Fitting a nanobody to a DUF4773 domain

An exposed stretch of β-strands and loops, rich in nonpolar side chains and dotted with lysines, poses a chemical problem: a binder must cover the greasy parts without stranding polar groups away from water. Here that surface belongs to a DUF4773 domain-containing protein from a bdelloid rotifer, and the binder is a nanobody. All structures and binding outcomes below are computed, and none is measured at the bench.

Target: MFYPFLFLIALNIATISSYETKPNWSGTFNVTPLCNRDVCCCLSGEVNVKEIAYFFMTLSGKLVGQCNGLSTFFLPAIKPSTFSTKLPIVGVMNLSEDSTLVTVESPLGTHCNGRAVRKS

Starting nanobody: QVQLQESGGGLVQAGGSLRLSCAASGSSYRILLMGWYRQAPGKEREFVATITDLGYTQYADSVKGRFTISRDNAKNTVYLQMNSLKPEDTAVYYCAVLARSRSNPDDDRGYWGQGTQVTVSS

In silico complex, binder last:
Amino acid sequence: MFYPFLFLIALNIATISSYETKPNWSGTFNVTPLCNRDVCCCLSGEVNVKEIAYFFMTLSGKLVGQCNGLSTFFLPAIKPSTFSTKLPIVGVMNLSEDSTLVTVESPLGTHCNGRAVRKS
Amino acid sequence: QVQLQESGGGLVQAGGSLRLSCAASGSSYRILLMGWYRQAPGKEREFVATITDLGYTQYADSVKGRFTISRDNAKNTVYLQMNSLKPEDTAVYYCAVLARSRSNPDDDRGYWGQGTQVTVSS
């Protein structure tokens, strides 16, 4: 009796773990220090990711560093169904399994990588 | 509001090509992003390709190297050149548009076409 109960608990946990978790790209993220502003164009402050009609997203925020005079950005994109997406010019964006951390692998090298943490 | 007119679907043999077109109309909105989704029978709708008003593209892995998206900003028309077609490309292809109100920059909306059938015979 006791062993079958533990087996059912294990099956429920495995069933929950086998469900496809869905990324949540939308929200506001606070940029954390990583990107070298002296040589790179870096995200700054807050980055807003807004979901539009389930399939689209827009990304917006502020820029600092070597951005050729730009101080803000706006990027319409597809909302990824996965935890990783490659965006032209930006690089590879990765979202943590709990959707609280975004990292950017810059095509310009690791000194230009980005990082942001979900606000609240 | 934005209206979408799709064309270019049809029946083609495996290895063949088709070119889809989608024209967006509506003067009150700026078209930020245009693209294509597809839905095969019994499957979920899946992303195919998109292109922004600045020309940046994204592709699903399953179509990279075979499909090319392009855009005519003057006509607000998006094209999908589909080469090396496979039977698994058989689906209804939906034009999708992300638009921004010219009078309210906080008003972004998504629009879908009615779909066009693409059938790839083996």
């Amino acid at each position: 009796m006791f062993y079958p109960f533990l087996f059912l608990i294990a099956l429920n946990i495995a069933t929950i773990s086998s469900y496809e978790t869905k990324p949540n790209w939308s929200g506001t993220f606070n940029v954390t220090p990583l990107c070298n502003r002296d040589v790179c164009c870096c995200l700054s402050g807050e980055v807003n990711v807004k979901e539009i009609a389930y399939f689209f997203m827009t990304l917006s925020g502020k820029l600092v560093g070597q951005c050729n005079g730009l101080s803000t950005f706006f990027l319409p994109a597809i909302k990824p169904s996965t935890f990783s997406t490659k965006l032209p010019i930006v690089g590879v964006m990765n979202l943590s399994e709990d959707s609280t951390l975004v990292t950017v692998e810059s095509p310009l090298g690791t000194h230009c990588n980005g990082r942001a943490v979900r606000k609240s | 509001q934005v209206q979408l007119q799709e064309s270019g679907g049809g029946l083609v043999q495996a290895g063949g090509s088709l070119r889809l077109s989608c024209a967006a109309s509506g003067s009150s909105y700026r078209i930020l992003l245009m693209g294509w989704y597809r839905q095969a029978p019994g499957k979920e709708r899946e992303f195919v390709a998109t292109i922004t008003d600045l020309g940046y593209t994204q592709y699903a892995d399953s179509v990279k190297g075979r499909f090319t998206i392009s855009r005519d900003n003057a006509k607000n028309t998006v094209y999908l050149q589909m080469n090396s077609l496979k039977p698994e490309d058989t689906a209804v292809y939906y034009c999708a548009v992300l638009a921004r109100s010219r009078s309210n920059p906080d008003d972004d909306r998504g629009y879908w076409g009615q779909g066009t059938q693409v059938t790839v015979s083996s």

Numbering runs sequentially along each chain and follows no antibody scheme. Each design makes one change to the running best, initially the starting nanobody.

1. T52L replaces the binder's Thr52, a CDR2 residue that grazes target Pro76. If leucine is introduced here, binding is predicted to stay about the same. Leu52 also just brushes the proline, so the extra nonpolar bulk seems to find little use. Threonine stays.

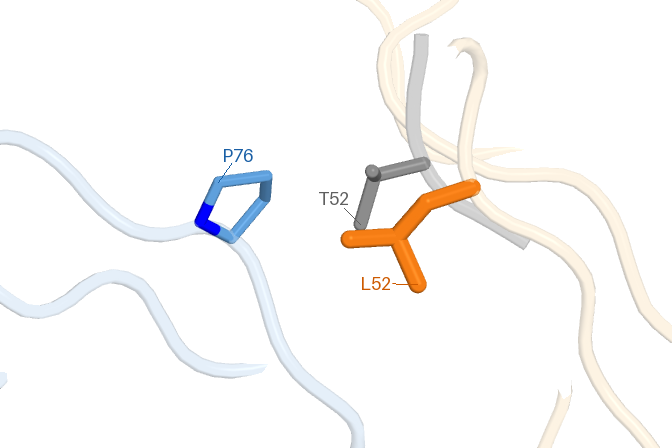
T52L beside target Pro76, with the old side chain gray, the new one orange and target residues blue. Only one of the repeated predictions is pictured each time, with dashes for its possible hydrogen bonds; the text goes by what most predictions agree on, which may be fewer bonds.

2. D106E lengthens the binder's Asp106 in CDR3, which has marginal contact with target Lys50. This change leaves predicted binding essentially as it is. Glu106 is equally marginal, and the opposite charges form no steady salt bridge. Aspartate stays.

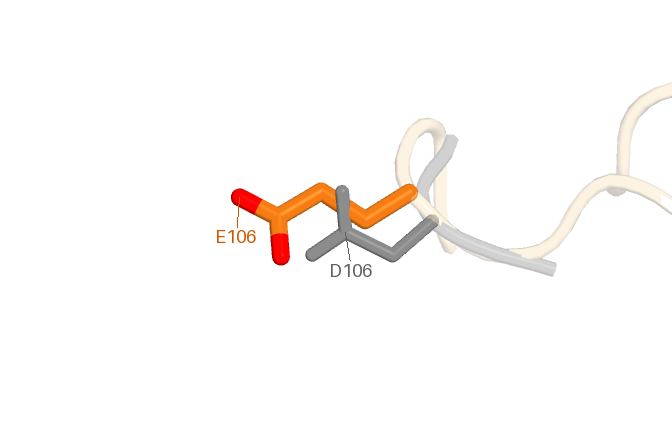
D106E, with no target residue near enough to draw.

3. T52W returns to the binder threonine that grazes target Pro76. In the calculations, tryptophan strengthens binding. Trp52 hydrogen-bonds to the backbone of target Pro76 and lies against Pro76, Ala77 and Pro88, although the binder's Leu33 loses its Pro76 contact. The indole probably succeeds by combining a broad face with an NH donor, both of which leucine lacks. This becomes the running best.

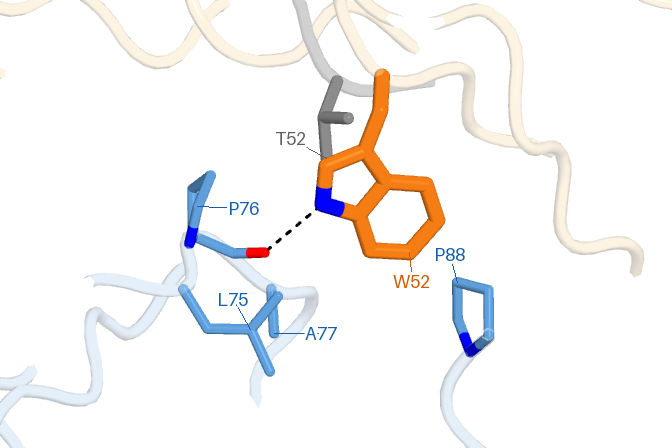
T52W with target Leu75, Pro76, Ala77 and Pro88.

4. L54K puts a charge at the binder's Leu54, a CDR2 residue with no consistent target contact. Once lysine is in the sequence, predicted affinity is far lower. No reliable bound arrangement emerges, so contacts cannot explain the loss, though a charge may be unwelcome near this nonpolar surface. The change is dropped.

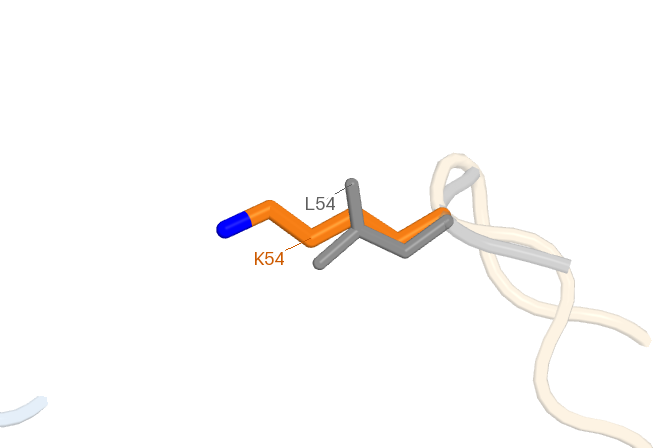
L54K laid onto the earlier design's pose, with no target residue close enough to show.

5. Y56V shrinks the binder's Tyr56 in CDR2, which rests on target Pro88 and Ile89. With valine introduced, binding is expected to weaken sharply. Val56 keeps only Pro88. The binder's Trp52 also loses its hydrogen bond and its packing on target Pro76 and Ala77, picking up Leu75. The tyrosine ring may both cover the target loop and help seat the tryptophan, and it is retained.

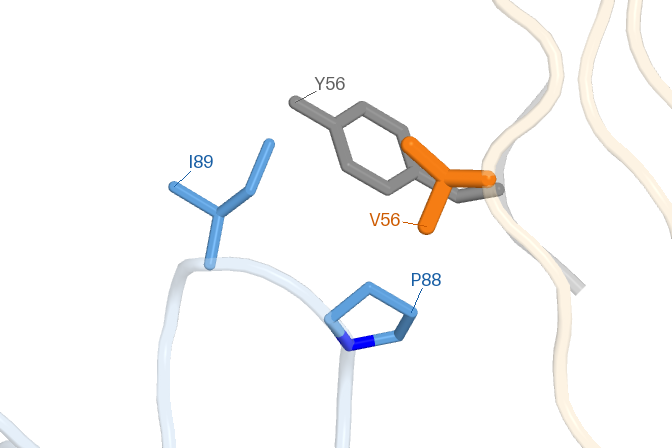
Y56V with target Pro88 and Ile89.

6. D108E extends the binder's Asp108 in CDR3, which lightly touches target Ile52, Thr58 and Phe74. The longer acid weakens modelled binding. Yet Glu108 packs against all three and forms a salt bridge with target Lys50. The contacts do not explain the loss; perhaps stripping water from the carboxylate costs more than the ion pair repays. Aspartate remains.

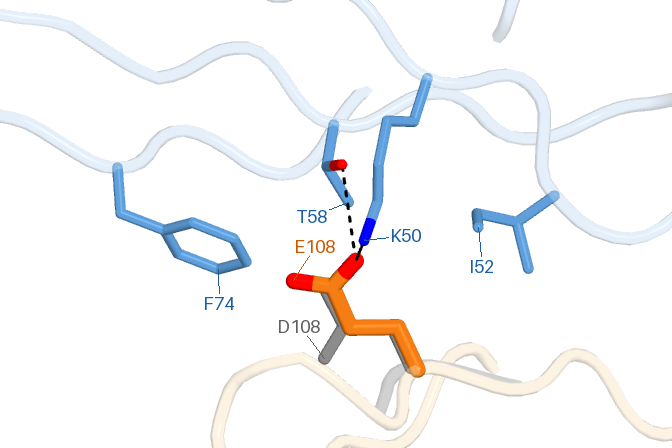
D108E with target Lys50, Ile52, Thr58 and Phe74.

7. L32I swaps the binder's Leu32 in CDR1, which sits against target Phe74 and Pro76, for its isomer. The calculations predict much weaker binding. Ile32 keeps both partners, but the binder's Trp52 loses its hydrogen bond and target Ala77 while gaining Leu75. Binder Leu33 regains target Pro76, and binder Tyr37 loses target Ile78. Branching next to the backbone plausibly shifts the whole fit. Leucine stays.

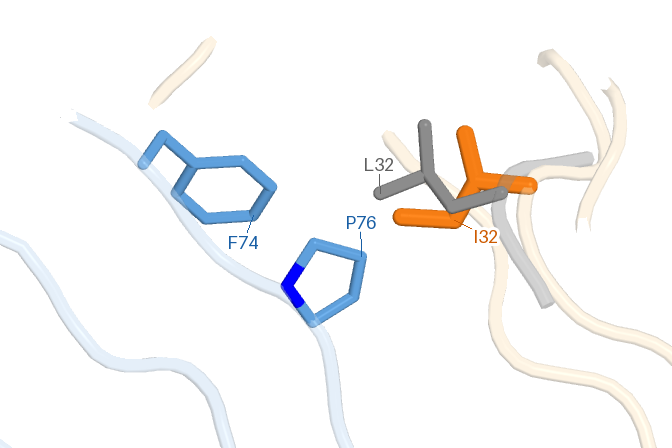
L32I with target Phe74 and Pro76.

8. L33F enlarges the binder's Leu33 in CDR1, which contacts target Phe56 and Ala77. Once phenylalanine is present, computed affinity falls steeply. The complex has no dependable pose, so any reason is tentative, but a rigid ring may not fit the space that leucine fills. The running best stands.

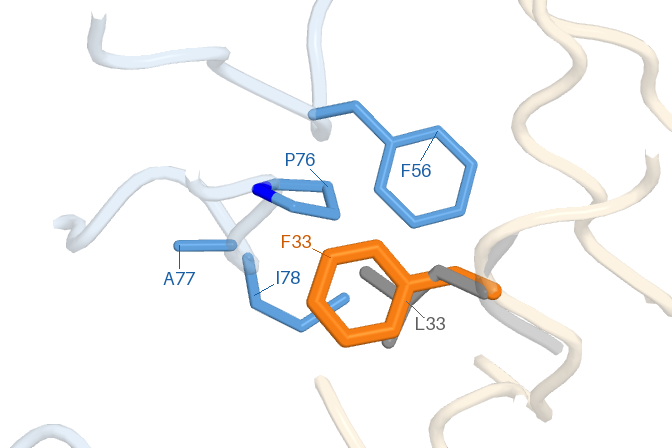
L33F with target Phe56, Pro76, Ala77 and Ile78.

9. A96I adds bulk at the binder's Ala96, at the base of CDR3 and against target Phe56. If isoleucine is introduced, binding is predicted to improve. Ile96 reaches target Phe55 as well as Phe56, probably filling space beside the two rings that a methyl group leaves empty. The running best now carries T52W/A96I.

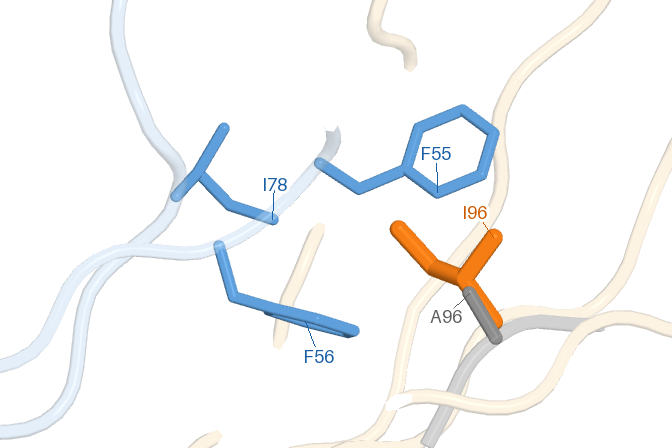
A96I with target Phe55, Phe56 and Ile78.

10. T50Y places a ring at the binder's Thr50 in CDR2, which touches target Ile78. This change greatly weakens predicted binding. Tyr50 still meets Ile78, but the binder's Leu32 loses target Pro76, and its Trp52 again trades the hydrogen bond and target Ala77 for Leu75. The ring likely crowds the interface and displaces its neighbors. Threonine is kept.

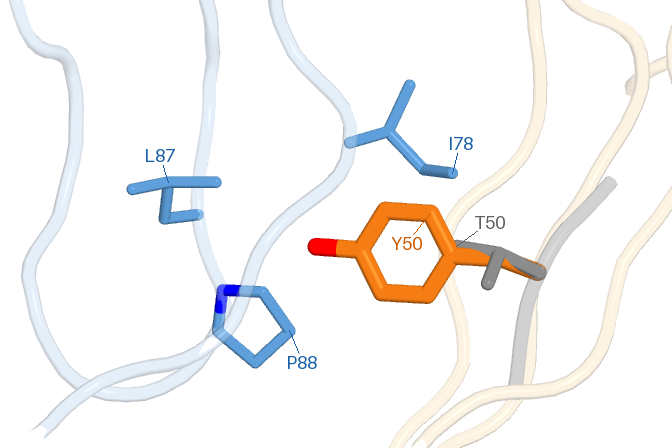
T50Y with target Ile78, Leu87 and Pro88.

11. Q58L removes the amide of the binder's Gln58 in CDR2, which hydrogen-bonds to target Thr85 and the backbone of Lys86. In the calculations, leucine weakens binding. Leu58 only skims these residues and can make neither bond, which suggests that this part of the target needs a polar partner. Glutamine stays.

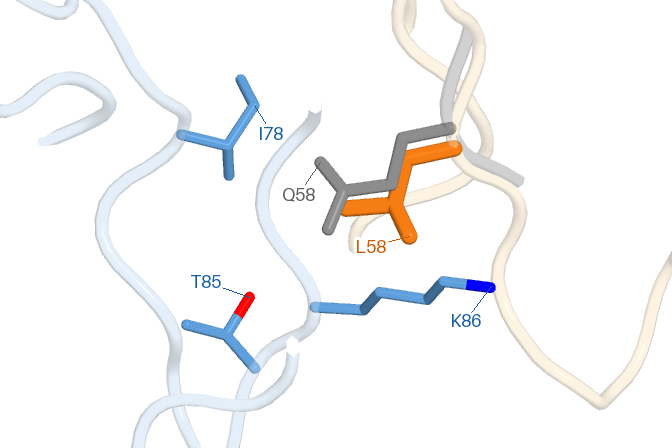
Q58L with target Ile78, Thr85 and Lys86.

12. L32V shortens the binder leucine that lies on target Phe74 and Pro76. Once valine is in place, predicted affinity is far lower. Val32 holds only Pro76, while the binder's Asp108 comes against target Phe74. Binder Trp52 again gives up its hydrogen bond and target Ala77 for Leu75, and binder Gln58 loses its bond to target Thr85. Valine and isoleucine both branch at the β-carbon, so leucine's shape seems to matter, and it is retained.

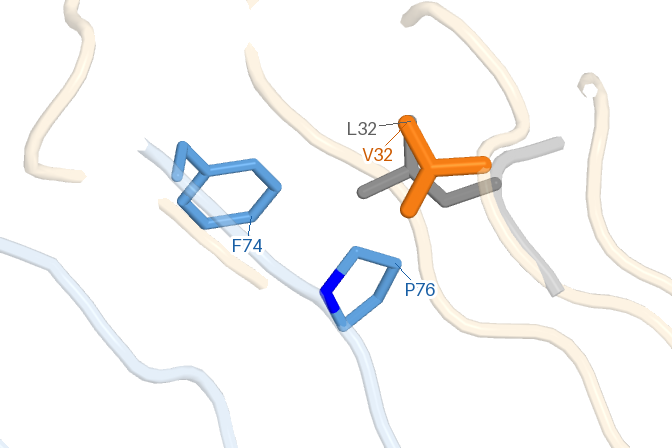
L32V with target Phe74 and Pro76.

13. V97W enlarges the binder's Val97 in CDR3, which is in faint contact with target Phe56. If tryptophan is introduced, binding is expected to weaken. Trp97 makes the same faint contact, leaving the loss unexplained, although so large a group might disturb the binder's own loop. Valine remains.

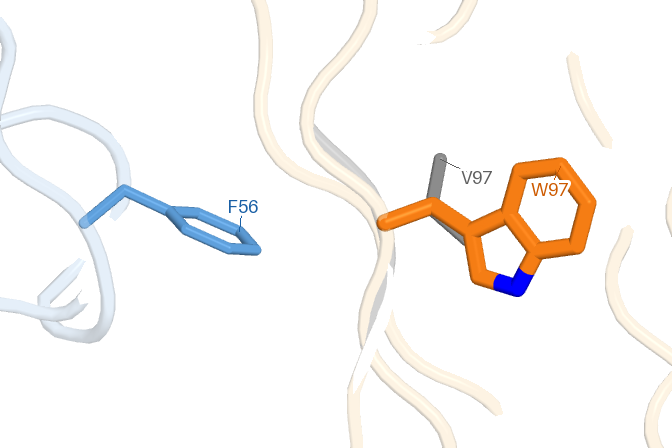
V97W with target Phe56.

14. W52T undoes the binder's Trp52, which bonds to the backbone of target Pro76 and covers Pro76, Ala77 and Pro88. The reversal weakens modelled binding. Thr52 keeps only packing on Pro76, while binder Gln58 loses its bond to target Thr85 and binder Leu98 loses target Pro76. The indole apparently still steadies the interface with Ile96 present, and it stays.

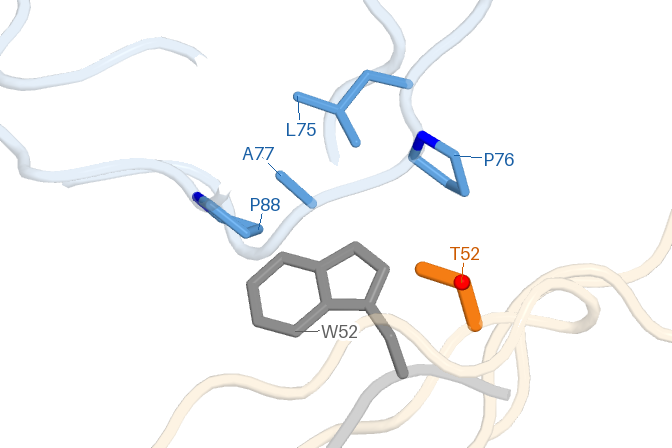
W52T with target Leu75, Pro76, Ala77 and Pro88.

15. L54F revisits the binder's Leu54, still without a steady target partner. The calculations predict stronger binding. Phe54 settles on target Pro88, and binder Trp52 gains target Leu87, though binder Tyr56 lets go of target Ile89. Aromatic faces pair well with proline rings, which may explain why phenylalanine finds a hold that leucine lacks and why lysine is a poor substitute. The running best becomes T52W/L54F/A96I.

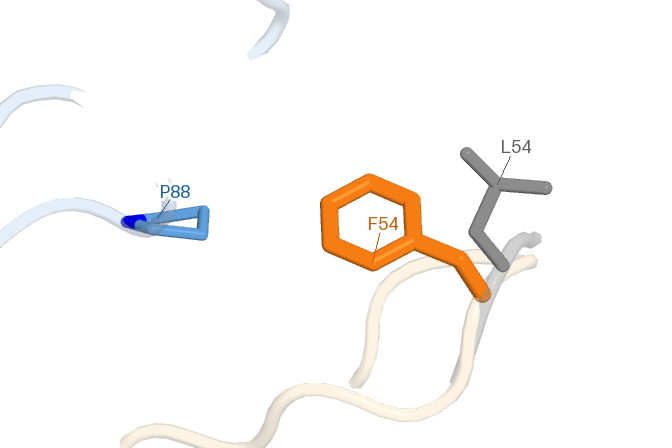
L54F with target Pro88.

16. W52M puts a flexible chain in place of the binder's Trp52, which bonds to the backbone of target Pro76 and spans Pro76, Ala77, Leu87 and Pro88. Once methionine is there, computed affinity is much lower. Met52 touches only Pro88, and binder Gln58 loses its bond to target Thr85. As with leucine, nonpolar character alone appears unable to match the indole. Tryptophan is kept.

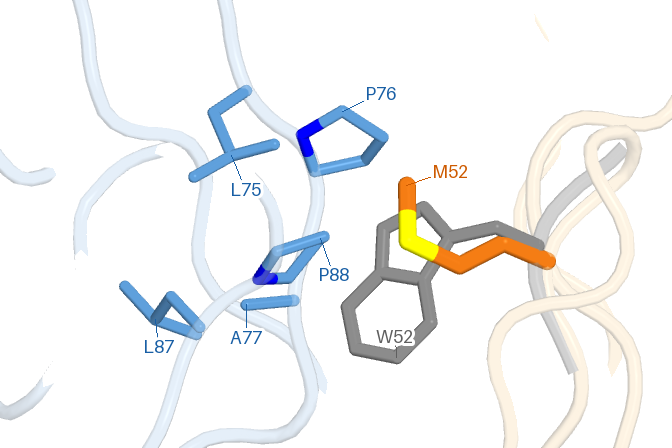
W52M with target Leu75, Pro76, Ala77, Leu87 and Pro88.

17. V97I adds one carbon to the binder's Val97, which grazes target Phe56. If isoleucine is introduced, predicted binding stays about the same. Ile97 also only grazes the ring, so this position seems to tolerate modest growth without profiting from it. The running best is unchanged.

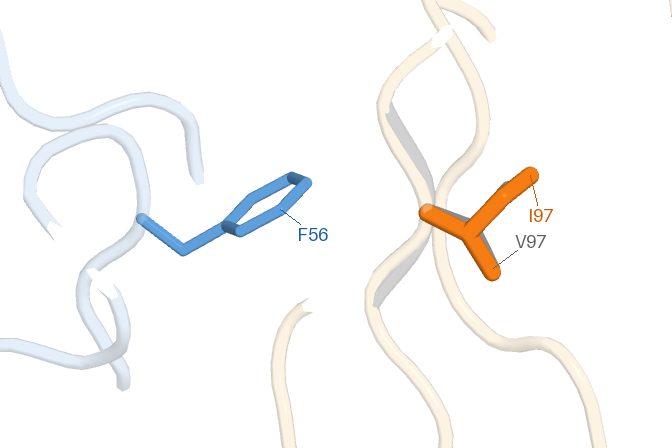
V97I with target Phe56.

The best design overall carries T52W/L54F/A96I. It has a confidently modelled interface and is predicted to bind far better than the starting nanobody.

Final nanobody: QVQLQESGGGLVQAGGSLRLSCAASGSSYRILLMGWYRQAPGKEREFVATIWDFGYTQYADSVKGRFTISRDNAKNTVYLQMNSLKPEDTAVYYCIVLARSRSNPDDDRGYWGQGTQVTVSS

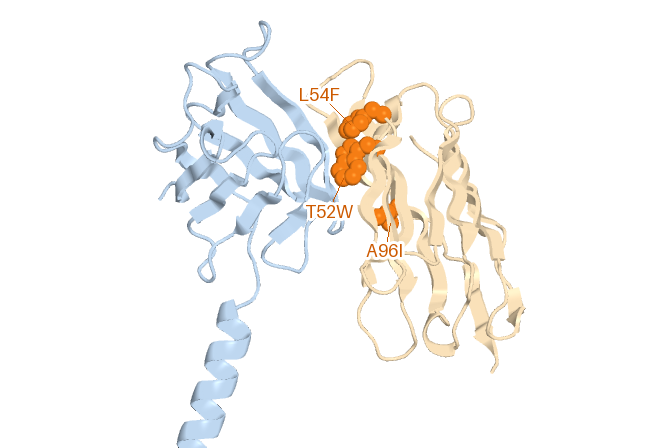
The final complex, with the target pale blue, the binder pale orange and the side chains that differ from the start as orange spheres.

For this target, the predictions favor close-fitting nonpolar contacts with a few well-placed hydrogen bonds. In CDR2, they favor tryptophan at binder position 52, bonding to the target's Pro76 backbone and reaching across to Leu87 and Pro88. Aromatic rings at binder positions 54 and 56 cover target Pro88, and a glutamine at 58 pairs with target Thr85 and the Lys86 backbone. Binder position 50 does better with a small side chain against target Ile78.

In CDR1, leucines at 32 and 33 suit the target surface formed by Phe56, Phe74, Pro76 and Ala77. In CDR3, isoleucine at 96 suits target Phe55 and Phe56. Binder Tyr37, Arg45, Phe47, Leu98, Arg100 and Trp112 complete the modelled interface, though no design tests them.

The predictions argue against β-branching at binder position 32, large rings at 33, 50 or 97, lysine at 54, and giving up the rings at 52 and 56 or the amide at 58. Longer acids at 106 and 108 bring no predicted gain, even where a salt bridge forms. Several of the largest predicted losses come with Trp52 losing its backbone hydrogen bond, so a change should be judged by what it does to the rest of the interface as well as by its own contacts.